The target is a DUF982 domain-containing protein from an unclassified Mesorhizobium.

Target sequence: MTRSFPTVTVETVAEVYVLSRGKARFLSIGQAICALRKLMPACKATDHELEEILAAACVIHGVPVAFDAKTADGAWLHS

Starting nanobody, numbered sequentially along the chain: DVQLVESGGGSVQAGGSLRLSCAASGRNFIIYATAWFRQAPGKEREFVVAIRLSDGSTSYADSVKGRFTISVDNAKDTVYLQMNSLKPEDTAVYYCAAAVRRRGSDDYYLYWGLGTQVTVSS

Predicted complex (target, then binder):
Amino acid sequence: MTRSFPTVTVETVAEVYVLSRGKARFLSIGQAICALRKLMPACKATDHELEEILAAACVIHGVPVAFDAKTADGAWLHS
Amino acid sequence: DVQLVESGGGSVQAGGSLRLSCAASGRNFIIYATAWFRQAPGKEREFVVAIRLSDGSTSYADSVKGRFTISVDNAKDTVYLQMNSLKPEDTAVYYCAAAVRRRGSDDYYLYWGLGTQVTVSS
């Protein structure tokens, strides 16, 4: 098999999303999770896993990030 | 795995300075970037600053630019946050975070410290 197409993974989509927001003053985790769910409707990752993936990409690329996503009972996913 | 330990928190009057440290330890990891975040009670965790270790590039939140400086001591595997001209609004638990890749993995993970309290009284 020739080199496969770049695999579309949660991490790949998250990195592209973070880079597309590089001109914004910050990246909203809540908005980002919503966007990733729309881009990948079959995604099985939990919101916590998506938050971790997005936050790591933000730190690596120097994108300020807001941890504004909440659990079903109103706690921030992070805290 | 990676362990991150913050230190240097405490109480100071407005206008004062504090220096936070984040020491990384562990094995089978490579740290690609580090960051400081902070969280006050009832508020969301807020980005403060990040540094990419490959080229030293930094990104600061607007609220701390000119007052806070991140630096790295590679010899000690330690990252510092120098906080000057502190304001009551800077009161929070400060968390160190590291974007890490384990050997043999293409995925990055964030590891977090337990946090250190900074209190700035007016």
């Amino acid at each position: 098999m020739t080199r496969s197409f770049p695999t579309v993974t949660v991490e790949t989509v998250a990195e592209v999303y973070v880079l597309s927001r590089g001109k914004a003053r910050f990246l909203s985790i809540g908005q980002a999770i919503c966007a990733l769910r729309k881009l990948m409707p079959a995604c099985k990752a939990t919101d916590h896993e998506l938050e971790e993936i997005l936050a790591a990409a933000c730190v690596i690329h120097g994108v300020p990030v807001a941890f504004d996503a909440k659990t079903a009972d109103g706690a921030w996913l992070h805290s | 795995d990676v362990q991150l330990v913050e230190s240097g928190g405490g109480s100071v009057q407005a206008g004062g300075s504090l220096r936070l440290s984040c020491a990384a330890s562990g094995r089978n990891f490579i740290i690609y970037a580090t960051a400081w975040f902070r969280q006050a009670p009832g508020k969301e965790r807020e980005f403060v600053v990040a540094i990419r270790l490959s080229d030293g590039s930094t990104s600061y939140a607007d609220s701390v630019k000119g007052r806070f400086t991140i630096s790295v001591d590679n010899a000690k595997d330690t990252v510092y946050l120098q906080m000057n001209s502190l304001k009551p609004e800077d009161t929070a638990v400060y968390y160190c975070a590291a974007a890490v890749r384990r050997r043999g993995s293409d995925d990055y993970y964030l590891y977090w410290g337990l946090g250190t309290q900074v209190t700035v009284s007016s």

Every structure and outcome here came from computational prediction, and binding was never measured.

The first mutant carried S59D in the nanobody's CDR2, where serine lay against the target's Gly62 and hydrogen-bonded to its backbone. The predicted effect was strongly negative, and the starting design remained the reference. No reliable binding pose emerged, perhaps because a carboxylate is poorly suited to lying against backbone carbonyls.

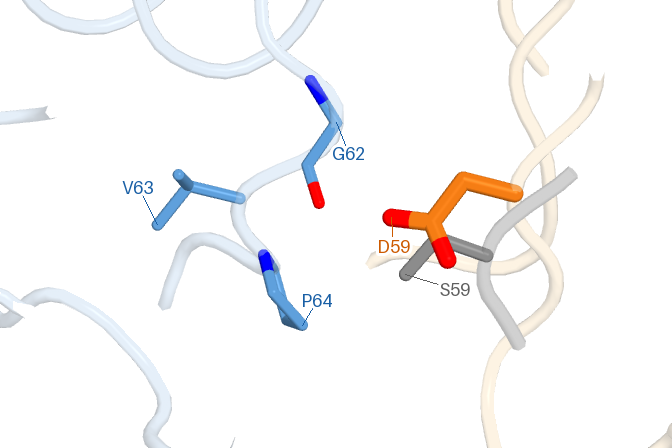
S59D beside target Gly62, Val63 and Pro64, with the old side chain gray, the new one orange and the target's residues blue. These views use one predicted model apiece and draw its polar contacts as dashes; some don't hold up in repeat predictions, and the text doesn't count them.

D107K replaced a CDR3 aspartate that touched the target's Glu11, putting like charges together. This mutant was predicted to bind more tightly and became the reference. Lys107 formed a salt bridge with Glu11, probably turning repulsion into attraction.

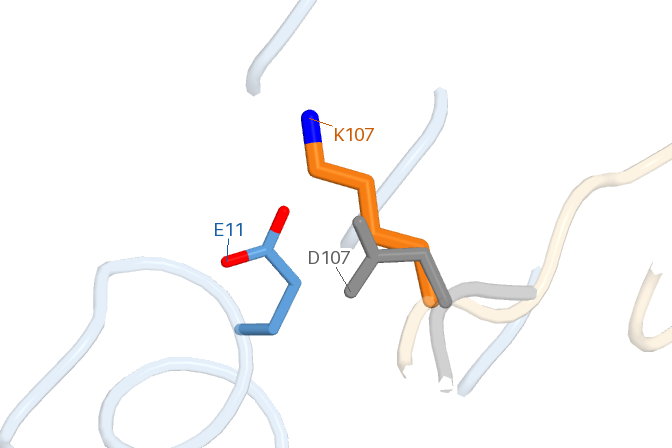
D107K next to target Glu11.

In CDR1, A33W replaced an alanine resting on the target's Val59 and Ile60. It underperformed badly in silico. The complex could not be modelled with confidence, suggesting that the snug contact had no room for an indole ring.

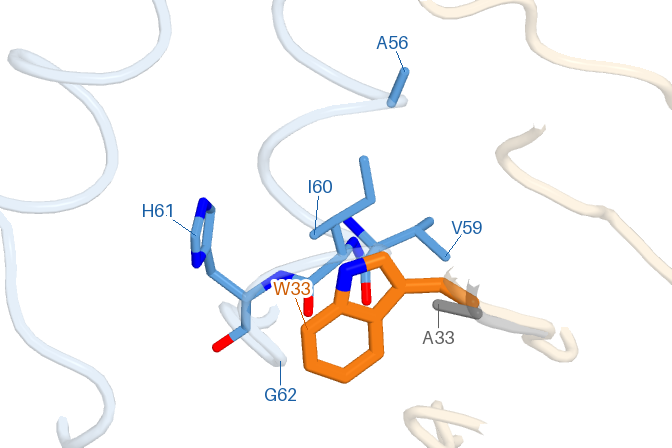
A33W overlaid on the reference pose, near target Val59 and Ile60.

Y32N, A33I and R52K came together. Tyr32 had no consistent target contact, Ala33 sat on the hydrophobic Val59–Ile60 patch, and CDR2's Arg52 now only grazed the target's Ile60 and His61. The combination was predicted to weaken binding greatly. No dependable pose was found; crowding at position 33 was plausible, but no single replacement could be blamed.

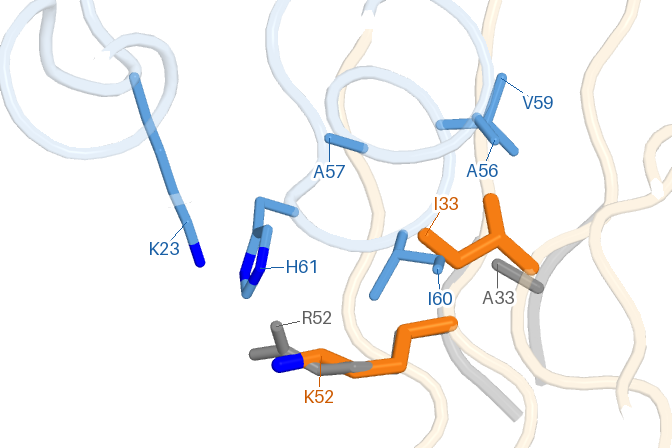
A33I and R52K overlaid on the reference pose, near target Val59, Ile60 and His61.

A35F changed another CDR1 alanine, this one touching the target's Val59. The mutant was predicted to bind far more weakly. Its placement was uncertain, probably because the ring needed space that the target's helix already filled.

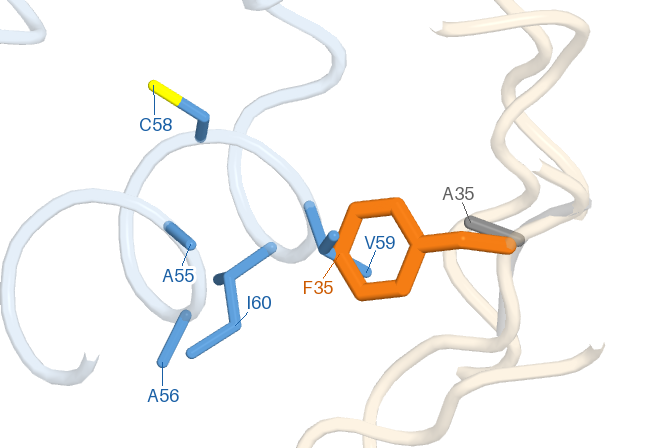
A35F overlaid on the reference pose, near target Ala55, Cys58 and Val59.

The next mutant combined A33L, S59L and Y109G. Ala33 and Ser59 contacted the target's hydrophobic patch and Gly62, respectively, while CDR3's Tyr109 brushed its Glu52 and Ala56. The predicted effect was heavily negative. With no trustworthy pose, the cause stayed open, although added bulk at position 33 was again a suspect.

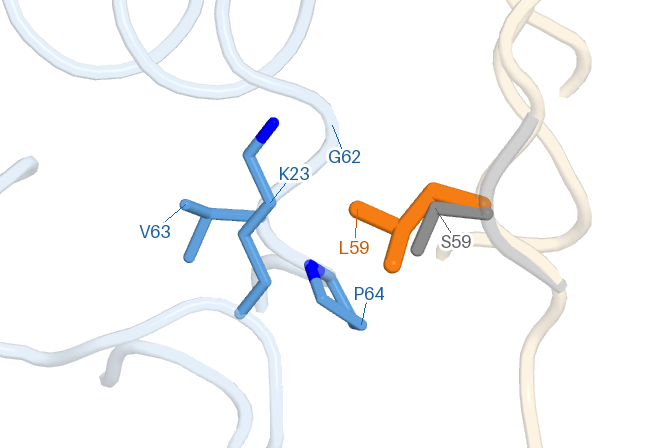
S59L overlaid on the reference pose, near target Gly62, Val63 and Pro64.

R52N shortened the arginine that skimmed the target's Ile60 and His61. It outperformed the reference in silico and took its place. Asn52 hydrogen-bonded to the backbone of Ile60, and the nanobody's Leu110 gained a backbone hydrogen bond with the target's Glu52. A short amide may have held the contact more steadily than a long, flexible arginine.

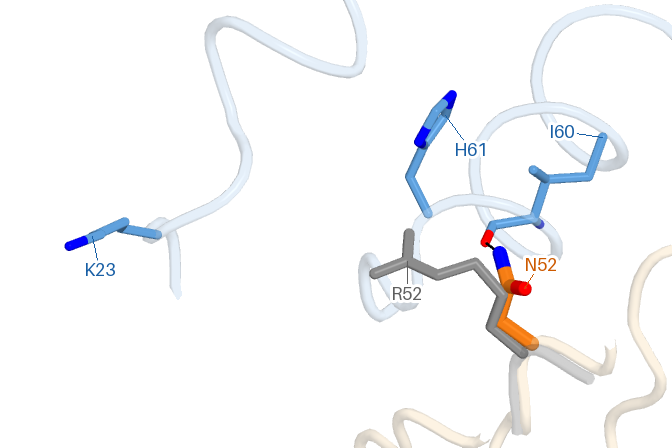
R52N near target Lys23, Ile60 and His61.

K107R exchanged the lysine paired with the target's Glu11 for arginine. Predicted binding was essentially unchanged, so lysine stayed. Arg107 touched the target's Glu11 and Ile53 but made its salt bridge with Glu52, apparently an even trade between acidic partners.

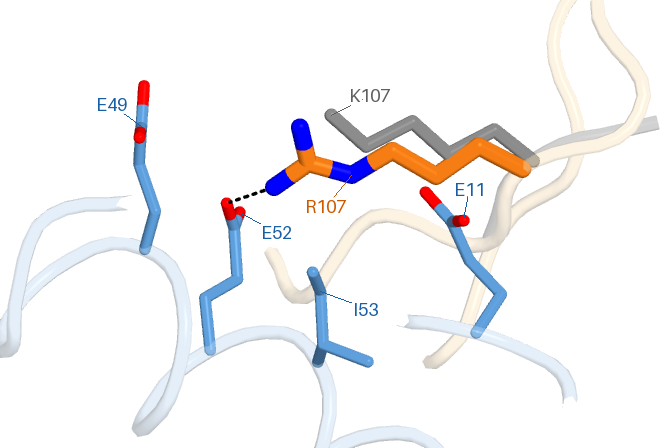
K107R among target Glu11, Glu49, Glu52 and Ile53.

Y108N replaced a CDR3 tyrosine that leaned on the target's Ile60. This was predicted to weaken binding. Asn108 still reached Ile60, but the nanobody's Leu110 lost its backbone hydrogen bond to the target's Glu52. The shorter, polar side chain may have supported the loop less well.

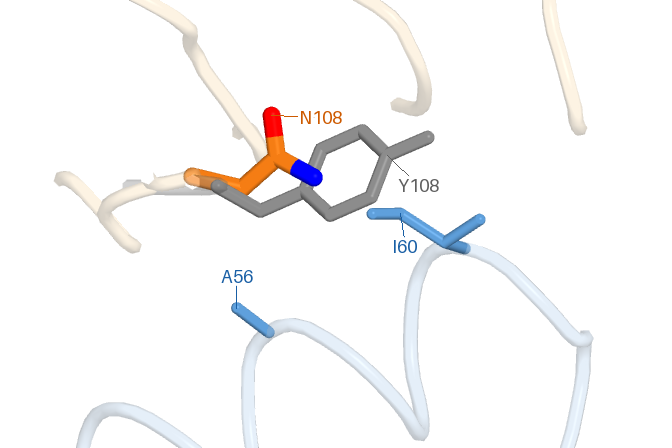
Y108N near target Ala56 and Ile60.

A33G, K107P and Y108R were made together, replacing the alanine on the target's Val59 and Ile60, the lysine paired with Glu11, and the tyrosine on Ile60. The predicted effect was positive, and all three entered the reference. Gly33 made only glancing contact, while Pro107 nestled against the target's Glu11 and Ile53. Arg108 kept the Ile60 contact, formed salt bridges with the target's Glu11 and Glu15, and hydrogen-bonded to Glu11 through its backbone.

Elsewhere in the nanobody, Arg101 paired with Glu11, Tyr32 met Ile60 and Ala50 met Val59, while framework residues Glu44 and Arg45 left the target's Phe67. Better charge pairing and a stiffer loop could explain the gain, but the replacements were not tested separately.

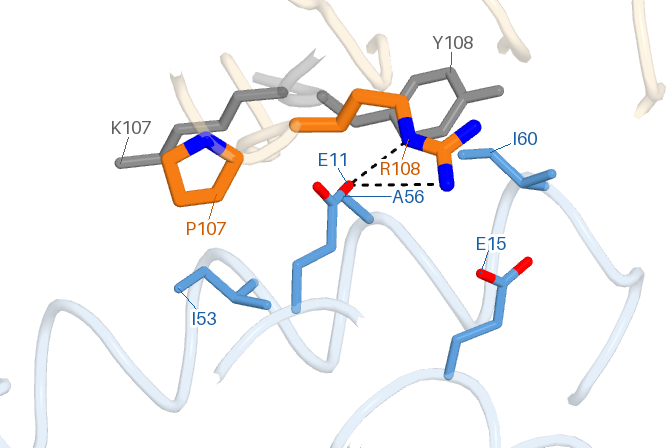
Y108R and K107P near target Glu11, Glu15, Ile53 and Ile60.

Y32R, N52F and L110F followed. Tyr32 lay on the target's Ile60, and Asn52 bonded to that residue's backbone. Leu110, in CDR3, covered the target's Ala55, Ala56 and Val59 and shared a backbone hydrogen bond with its Glu52. The mutant fell far below the reference in silico. It had no convincing pose, and the added charge, the lost amide or the extra bulk could each have been responsible.

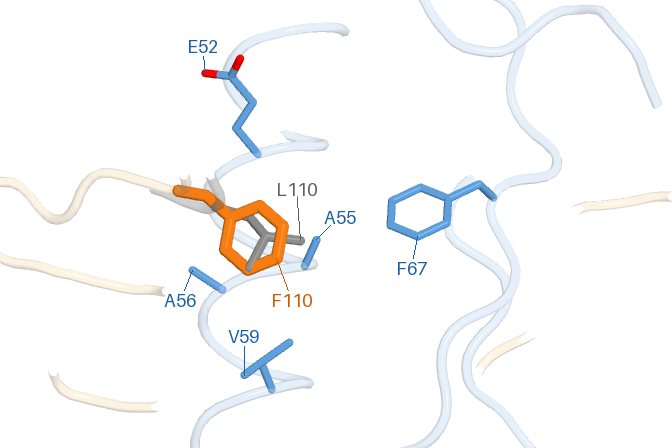
L110F overlaid on the reference pose, near target Ala55, Ala56 and Val59.

L110R alone changed that same leucine on the target's helix. It was predicted to bind much more weakly. No clear pose resulted. Despite the target's nearby Glu52, this spot probably needed a well-fitted nonpolar side chain.

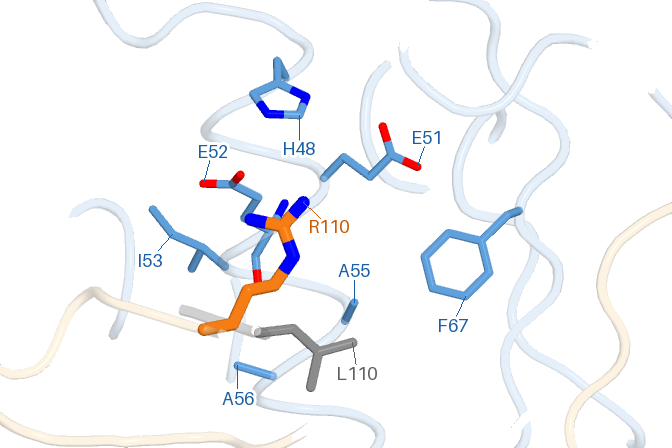
L110R overlaid on the reference pose, near target Glu52, Ala55 and Ala56.

Another mutant joined Y32F, S59D and L110I, altering the residues on the target's Ile60, Gly62 and Ala55–Val59 stretch, respectively. The predicted effect was sharply negative. The pose was unresolved. S59D had done similar harm alone and may have been enough, so little could be concluded about the two conservative replacements.

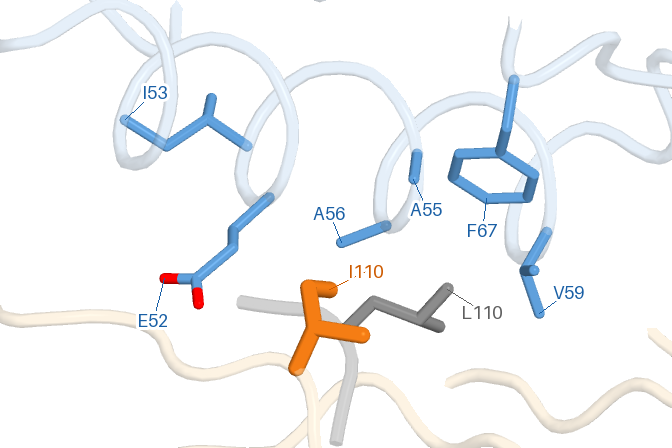
L110I overlaid on the reference pose, near target Ala55, Ala56 and Val59.

S59H returned to the serine hydrogen-bonded to the target's Gly62. The predicted effect was neutral, and serine was kept. His59 lay against Gly62 without the hydrogen bond, suggesting that neither that bond nor small size was essential, and that aspartate's charge had been the likelier problem.

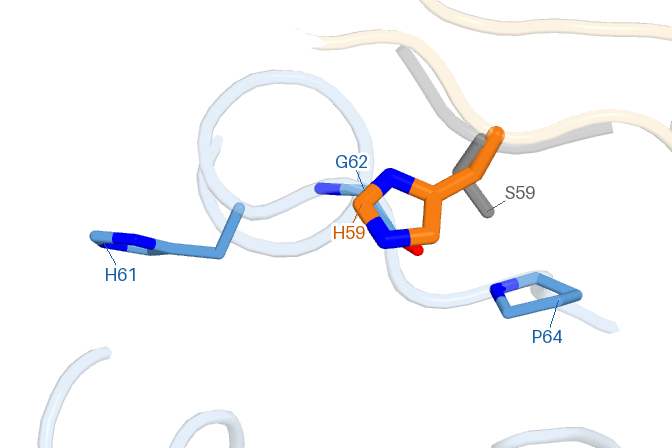
S59H near target His61, Gly62 and Pro64.

P107S replaced the proline touching the target's Glu11 and Ile53. This was predicted to weaken binding substantially. Ser107 retained only the Ile53 contact. The nanobody's Arg101 lost its salt bridge to Glu11, and Arg108 lost both its backbone bond to Glu11 and its salt bridge to Glu15. In this version of the loop, proline's rigidity probably kept the arginines in position.

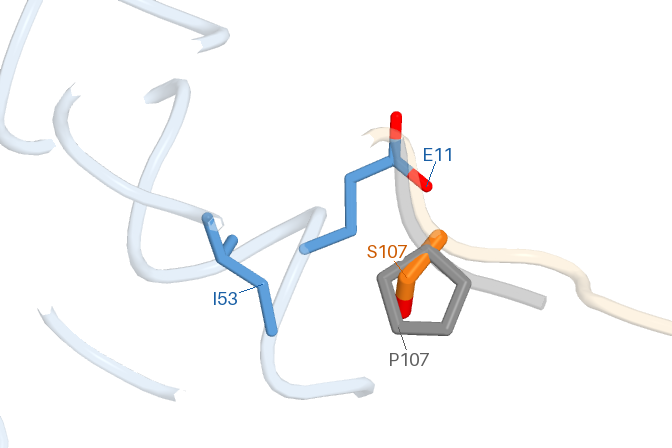
P107S near target Glu11 and Ile53.

Y109R changed a tyrosine that now hydrogen-bonded to the target's Glu49 and rested on Glu49, Glu52 and Ile53. It performed about as well as the reference in silico and was not adopted. Arg109 formed salt bridges with both glutamates but left Ile53, so the added attraction may only have offset lost packing.

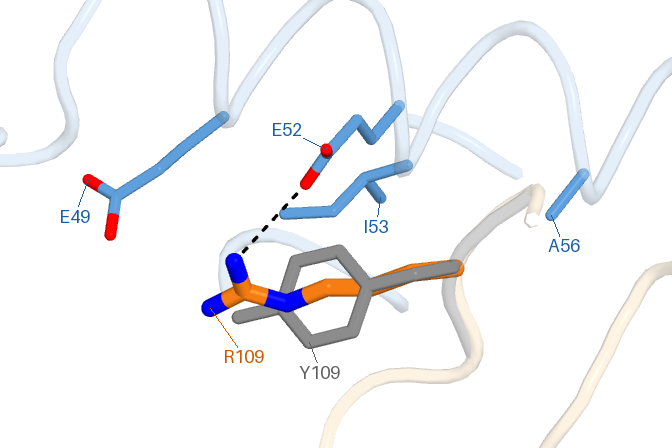
Y109R among target Glu49, Glu52, Ile53 and Ala56.

The best design overall carried A33G, R52N, K107P (originally Asp107) and Y108R. It was predicted to bind far more tightly than the starting nanobody, with a confidently modelled interface.

Final sequence: DVQLVESGGGSVQAGGSLRLSCAASGRNFIIYGTAWFRQAPGKEREFVVAINLSDGSTSYADSVKGRFTISVDNAKDTVYLQMNSLKPEDTAVYYCAAAVRRRGSDPRYLYWGLGTQVTVSS

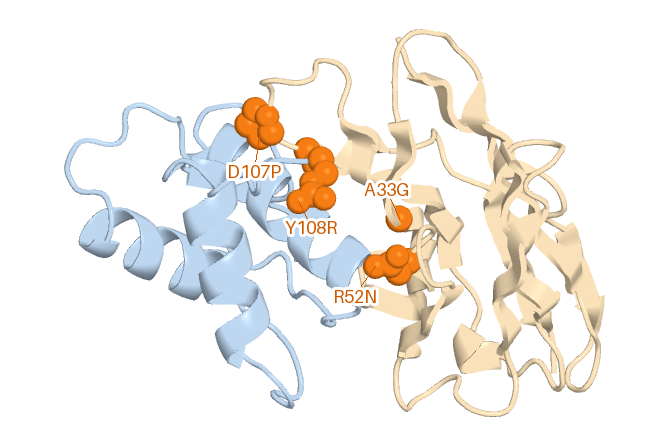
The final complex, with the target pale blue, the nanobody pale orange and side chains that differ from the start shown as orange spheres.

The predictions favor a binder that closely covers the target's hydrophobic helix face at Ala55, Ala56, Val59 and Ile60. That means small residues at nanobody positions 33 and 35 and leucine at 110, supported by Tyr32, Ala50 and Ala99. Framework residues Phe37, Phe47 and Trp112 extend the cover over the target's Pro64, Val65 and Phe67. At the helix's end, a short amide at nanobody position 52 suits the backbone of Ile60, and serine or histidine at 59 suits Gly62.

The target's acidic Glu11 and Glu15 favor positive partners, supplied by the nanobody's Arg101 and Arg108 and apparently positioned by Pro107. Near the target's Glu49 and Glu52, tyrosine and arginine at 109 serve about equally. The predictions argue against bulk at nanobody positions 33 and 35, aspartate at 59 or 107, asparagine at 108, arginine at 110, and serine in place of Pro107.